Client: My target is a phosphotyrosine protein phosphatase I domain-containing protein: MKEKNYLFVCVENAGRSKMAEAFARHIGMNAKSAGTIPSSSVNSMVAQAMKERGIDLTDSRPVMLDDNLINWADMVIIMGCSLQDACPAPVLAAMQKKIVDWNIPDPKGKTMDEVRSIRDTIEKKVLQLAGEVAQINRKK

How does this 64-residue minibinder sit on it? Starting design: SFFEERFGFDPEIREAFRLLEAGRYEDYLRILREKAARNPDPEAVLDKAYKIFLVEMIRKHAAR

The predicted pose of the binder on its target:
Amino acid sequence: MKEKNYLFVCVENAGRSKMAEAFARHIGMNAKSAGTIPSSSVNSMVAQAMKERGIDLTDSRPVMLDDNLINWADMVIIMGCSLQDACPAPVLAAMQKKIVDWNIPDPKGKTMDEVRSIRDTIEKKVLQLAGEVAQINRKK
Amino acid sequence: SFFEERFGFDPEIREAFRLLEAGRYEDYLRILREKAARNPDPEAVLDKAYKIFLVEMIRKHAAR
Repeated sequence: MKEKNYLFVCVENAGRSKMAEAFARHIGMNAKSAGTIPSSSVNSMVAQAMKERGIDLTDSRPVMLDDNLINWADMVIIMGCSLQDACPAPVLAAMQKKIVDWNIPDPKGKTMDEVRSIRDTIEKKVLQLAGEVAQINRKK
Repeated sequence: SFFEERFGFDPEIREAFRLLEAGRYEDYLRILREKAARNPDPEAVLDKAYKIFLVEMIRKHAAR
């Protein structure tokens, strides 16, 4: 059975998608992340919040989302976009469950406690995703 | 167009995406960052461009 490729996407690739990528990799998932308008570095409060979980983002850098990453991915997780407001429902329904929107608040400009809450939400969603994958693999 | 109905017309954002399609990623980023820096609500600019990017990627991928 082939391990699935997960791509986490947000605007700057400096917060939400970096946290999701890191948690996913930590539990053995094949994960990457990218931004549509990448910033120069990971958000410093995000890096601190992840360090509190024993995950070091010191050398992690935002990267541009491109066609190569989309083609590599089996599943694309959007950290927040409200795609139903932006994309016609029949187009979304025609996708092969490749794209999922998690609707996670942006940590930019938040307090450290708010950033920690966002981190914990993302960790929970990654663990839920991993549990769903494990269930699917056991049925095959 | 669908994008103009949903996102409104913005010639700078349209130009940024034309440059992106032409492979001029640095120009795409520069235009959007400069536009955001001039706007009283920079996050609104970035969020609009983000939604357009994702919709275009979805449409491109669905067509294949």

Consultant: Its fourth helix lies along a largely hydrophobic surface, from target Val11 and Thr36 to Ile70 and Met95. Helix 3 meets the target's Thr36–Pro38 loop, and helix 1 touches target Ala86 and Pro88. The structures and binding effects, however plausible, are computed rather than measured. Each trial edits the best binder so far, the incumbent.

Client: Is the binder predicted to bind worse after tyrosine 28 to phenylalanine?

Consultant: Yes, far worse, with no reliable placement. Tyr28, in helix 3, packs against target Met64 and hydrogen-bonds to the backbone of target Thr36. Phenylalanine lacks only the hydroxyl, so that bond probably anchors the helix.

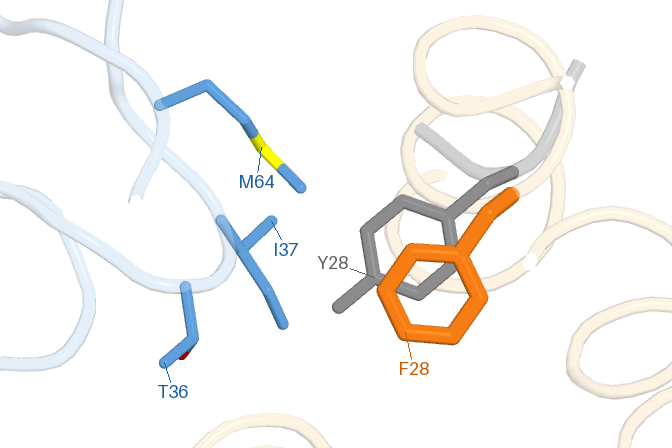
Tyrosine 28 to phenylalanine, overlaid on the earlier pose, with the old side chain gray, the new orange, and target Thr36, Ile37 and Met64 blue. Dashes in these pictures mark polar contacts in a single prediction; the text follows the consensus of the predictions, so the two can differ.

Client: Do leucine 29 to tryptophan and leucine 32 to isoleucine give a predicted gain?

Consultant: No, a large loss, and the pose becomes uncertain. Both helix 3 leucines rest on target Ile37. Extra bulk or altered branching could spoil that fit.

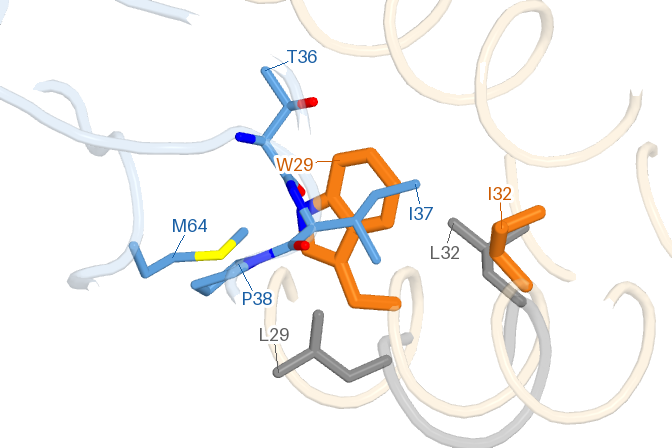
Leucine 29 to tryptophan and leucine 32 to isoleucine, overlaid on the earlier pose near target Ile37.

Client: Is predicted binding diminished by phenylalanine 2 to leucine with tyrosine 50 to lysine?

Consultant: Yes, greatly, and no dependable pose emerges. Phe2 covers target Ala86 and Pro88; Tyr50, in helix 4, packs among target Cys10, Val11, Thr36 and Cys81 and bonds to target Gly80's backbone. Burying lysine's charge may be costly, but the edits are not separated.

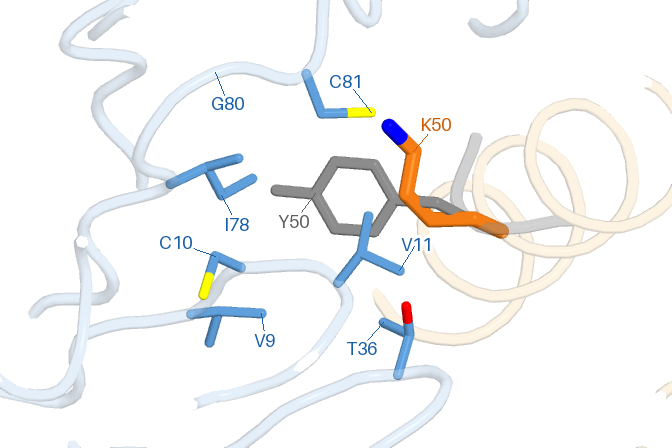
Tyrosine 50 to lysine near target Cys10, Val11 and Cys81.

Client: Would tyrosine 50 to serine be expected to bind better or worse?

Consultant: Better, and it becomes the incumbent. Serine gives up most of the ring's contacts but keeps target Val11 and hydrogen-bonds to target Thr36, which binder Leu54 now also touches. That new bond may outweigh the lost packing.

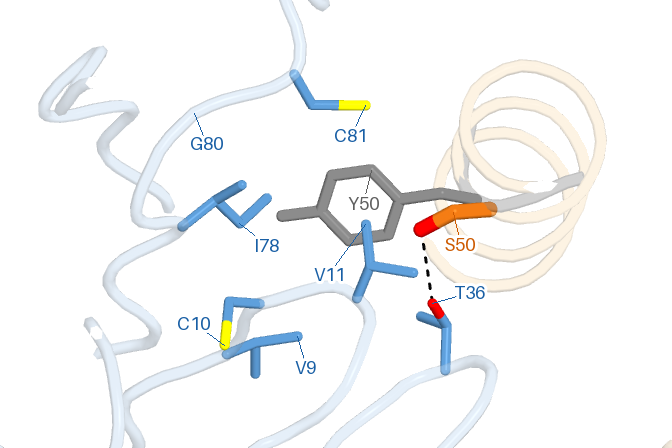
Tyrosine 50 to serine near target Val11 and Thr36.

Client: Up, down or flat: predicted binding after lysine 60 to serine and alanine 62 to arginine?

Consultant: Sharply down. Near the end of helix 4, serine loses Lys60's salt bridge to target Asp67, while arginine, like alanine, only grazes the area around target Val91. Either edit could be responsible.

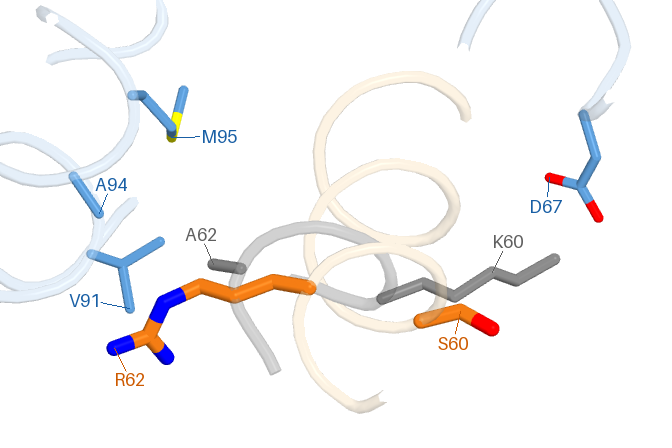
Lysine 60 to serine and alanine 62 to arginine near target Asp67 and Val91.

Client: What is the predicted net effect of leucine 29 to glutamate and methionine 57 to phenylalanine?

Consultant: A large loss. Glu29 trades target Ile37 and Met64 for Pro38. In helix 4, Phe57 keeps target Leu65 and Ile70 and adds Asp66 and Asp67. Lost hydrophobic cover, or a rigid ring against acidic residues, might explain it.

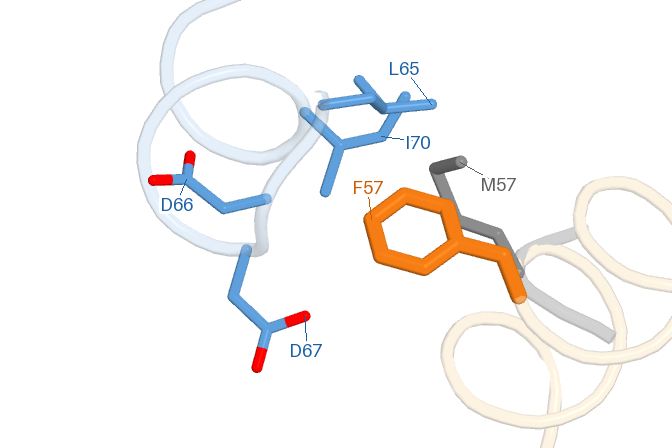
Methionine 57 to phenylalanine beside target Leu65, Asp66, Asp67 and Ile70.

Client: Does arginine 59 to proline make a worse binder than the incumbent in the predictions?

Consultant: Yes, much worse. Arg59 only brushes target Val91. Proline packs on it and target Met95, but the binder shifts and its Ile58 loses target Leu83. Proline lacks a backbone amide hydrogen and probably distorts helix 4.

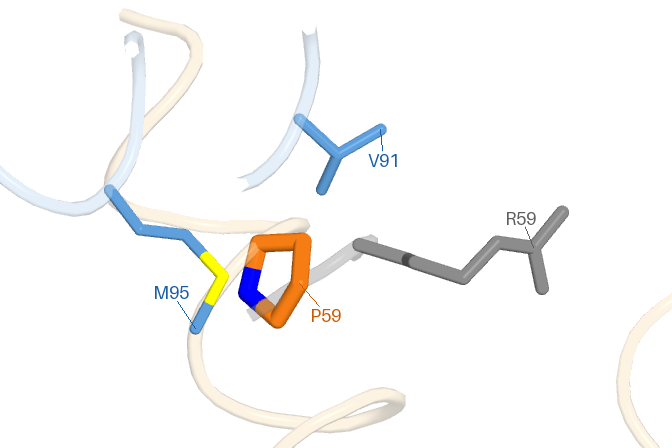
Arginine 59 to proline near target Val91 and Met95.

Client: Should arginine 33 to histidine with leucine 46 to aspartate count as a predicted gain?

Consultant: No, a heavy loss. In helix 3, histidine loses Arg33's bond to the backbone of target Pro38. In helix 4, Asp46 still touches target Ile37 but brings negative charge near target Glu12. Both plausibly hurt.

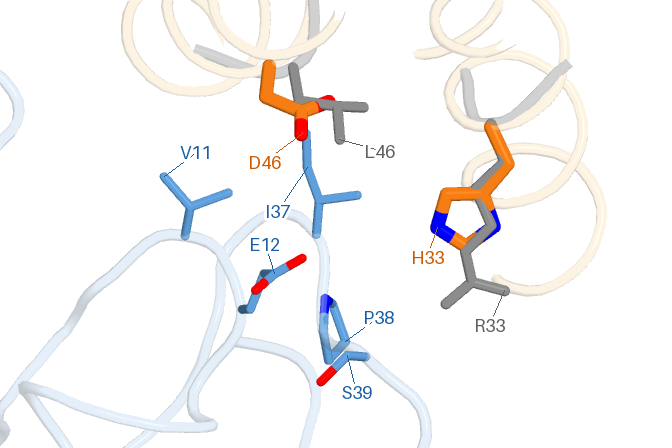
Arginine 33 to histidine and leucine 46 to aspartate near target Glu12, Ile37 and Pro38.

Client: Does methionine 57 to leucine diminish predicted binding?

Consultant: No, it is about the same, so the incumbent stays. Both flexible hydrophobic side chains pack against target Leu65 and Ile70.

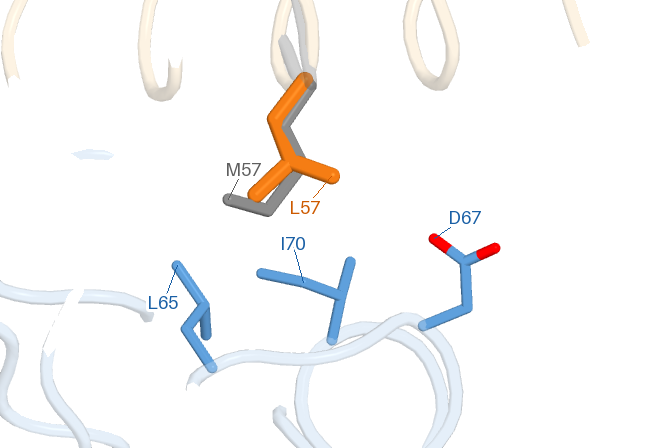
Methionine 57 to leucine beside target Leu65 and Ile70.

Client: Better or worse in the predictions: leucine 29 to arginine with isoleucine 58 to phenylalanine?

Consultant: Better, and both are carried forward. Arg29 gives up target Met64 but lies along Ile37 and Pro38, and binder Arg33 gains a salt bridge to target Glu12. In helix 4, Phe58 keeps target Leu83, Met95 and Ile99 while losing Cys87 and Leu92. Its ring may fill that hydrophobic patch better, though neither edit earns sole credit.

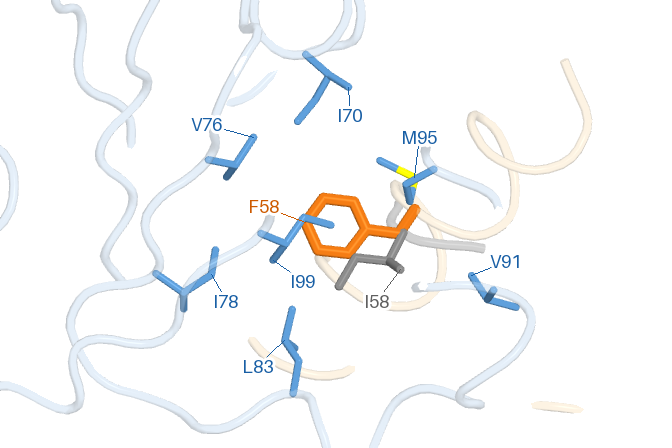
Isoleucine 58 to phenylalanine among target Leu83, Met95 and Ile99.

Client: Is predicted binding up, down or flat after phenylalanine 2 to tryptophan and aspartate 47 to glutamate?

Consultant: Flat, so neither is kept. Either ring rests on target Pro88, and either acid in helix 4 only skims the surface around target Val11. Binder Lys60 loses its salt bridge without evident cost.

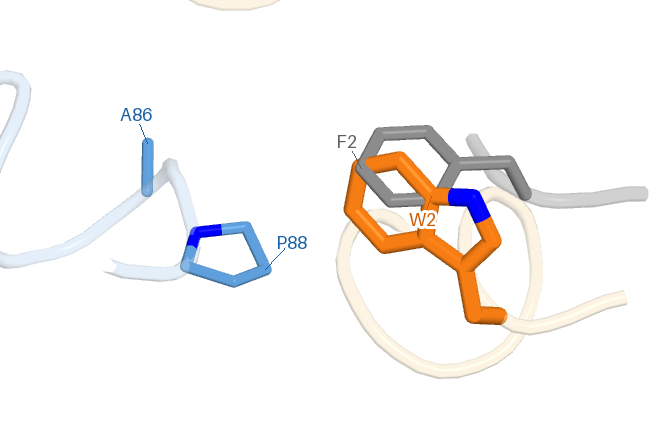
Phenylalanine 2 to tryptophan near target Ala86 and Pro88, with the old binder overlaid on the new pose.

Client: What net effect is expected from phenylalanine 58 to leucine?

Consultant: A loss. Leucine keeps target Met95 but no longer reaches Leu83 or Ile99, suggesting that this patch favors the larger ring.

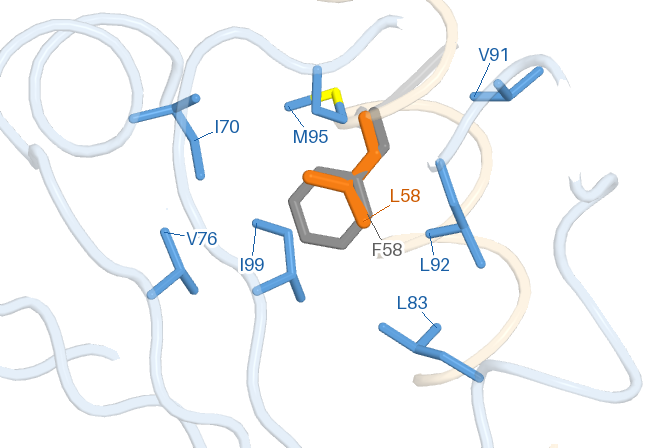
Phenylalanine 58 to leucine among target Leu83, Met95 and Ile99.

Client: Is the binder modelled to bind worse after serine 50 to histidine and methionine 57 to leucine?

Consultant: No, better, and this is the new incumbent. His50 keeps the hydrogen bond to target Thr36 and adds packing on target Cys10 and Cys81. Leu57 retains methionine's contacts and adds target Leu65. Leucine alone was neutral on an earlier incumbent, so histidine is the likelier contributor, perhaps by combining serine's bond with a ring's packing.

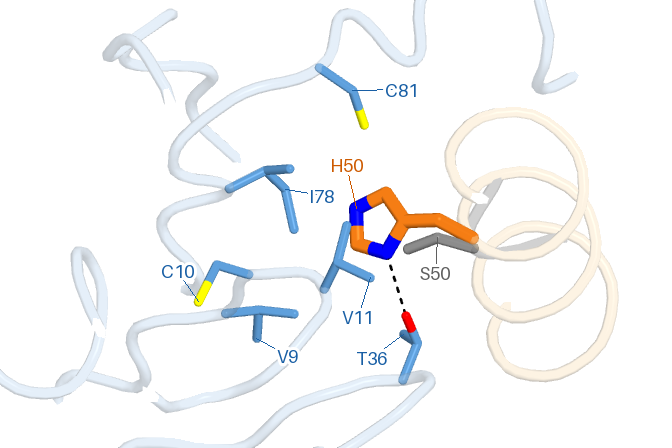
Serine 50 to histidine among target Cys10, Val11, Thr36 and Cys81.

Client: Is arginine 6 to lysine a predicted gain?

Consultant: No, it is neutral, and arginine stays. Lysine still touches target Ala86 but loses the bond to its backbone and the packing on target Pro88. These helix 1 contacts seem dispensable.

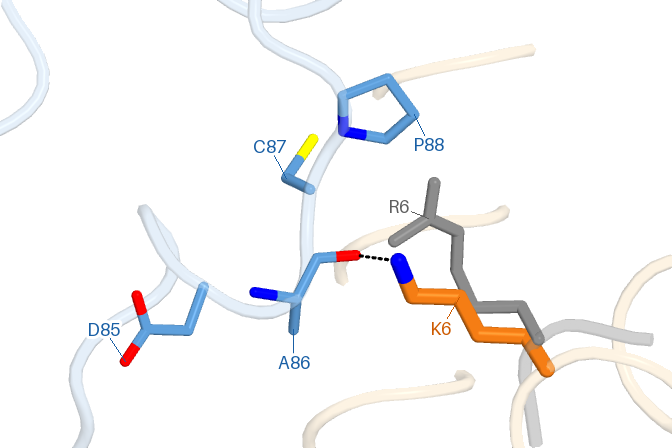
Arginine 6 to lysine near target Ala86 and Pro88.

Client: Is expected binding diminished by tyrosine 28 to leucine with histidine 61 to asparagine?

Consultant: Yes, severely. Leu28 loses the bond to target Thr36 and all steady contact. At the end of helix 4, Asn61 keeps target Asp67 and Ile70 but loses Asn71 and Met95. The result fits the earlier cost of removing Tyr28's hydroxyl, though asparagine may contribute.

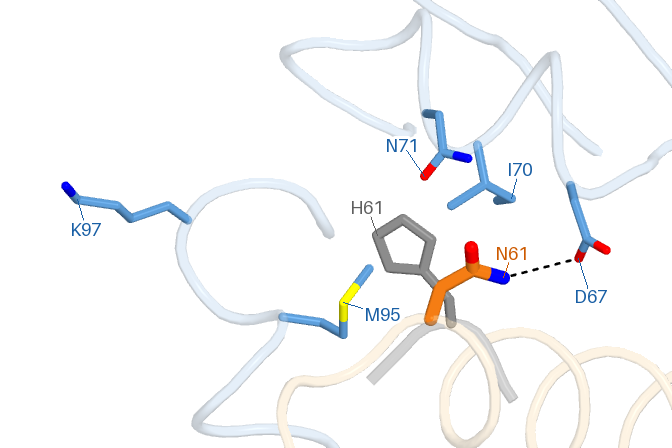
Histidine 61 to asparagine near target Asp67, Ile70, Asn71 and Met95.

Client: Would phenylalanine 53 to leucine and leucine 57 to alanine be predicted to bind better or worse?

Consultant: Far worse. Leu53 keeps target Thr36 but loses Met64 and Leu65, and Ala57 scarcely reaches target Ile70. Shrinking both probably leaves a gap beneath helix 4.

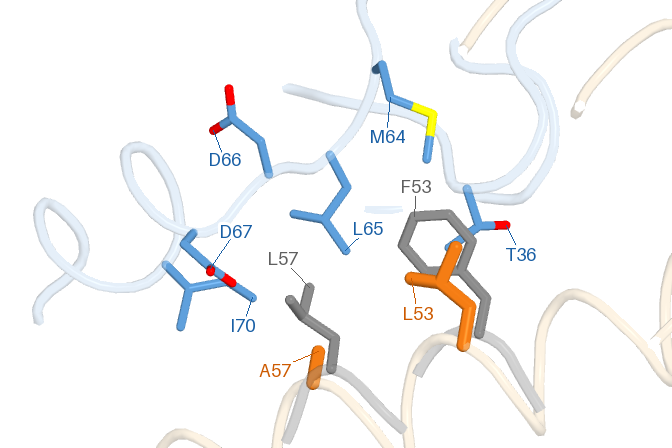
Phenylalanine 53 to leucine and leucine 57 to alanine near target Met64, Leu65 and Ile70.

Client: Which design comes out best?

Consultant: The one carrying Arg29, His50, Leu57 and Phe58, predicted to bind far better than the start, with a confidently modelled interface: SFFEERFGFDPEIREAFRLLEAGRYEDYRRILREKAARNPDPEAVLDKAHKIFLVELFRKHAAR

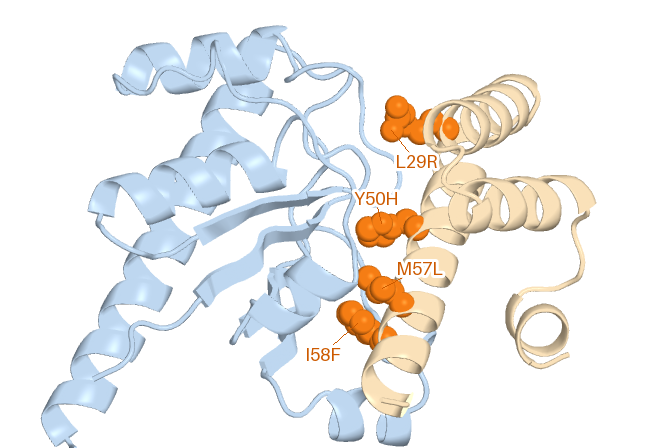
The final complex, with the target pale blue, the binder pale orange and the changed side chains as orange spheres.

Client: What does this target want from a binder?

Consultant: The predictions favor a hydrophobic face on helix 4: Phe53 and Leu54 near target Thr36, leucine or methionine at 57 against target Leu65 and Ile70, and phenylalanine at 58 against target Leu83, Met95 and Ile99. Position 50 does best with a hydrogen-bond partner for target Thr36, apparently histidine above all. Helix 3 needs Tyr28's hydroxyl, while Arg29 and Arg33 suit the target's Ile37–Pro38 backbone and nearby Glu12. Positions 2, 6 and 47 tolerate the conservative swaps tryptophan, lysine and glutamate.

The predictions argue against removing that hydroxyl, shrinking Phe58 or putting proline at 59. Less certainly, because these came in paired edits, they disfavor acids at 29 or 46, lysine at 50, and smaller side chains at 53 and 57.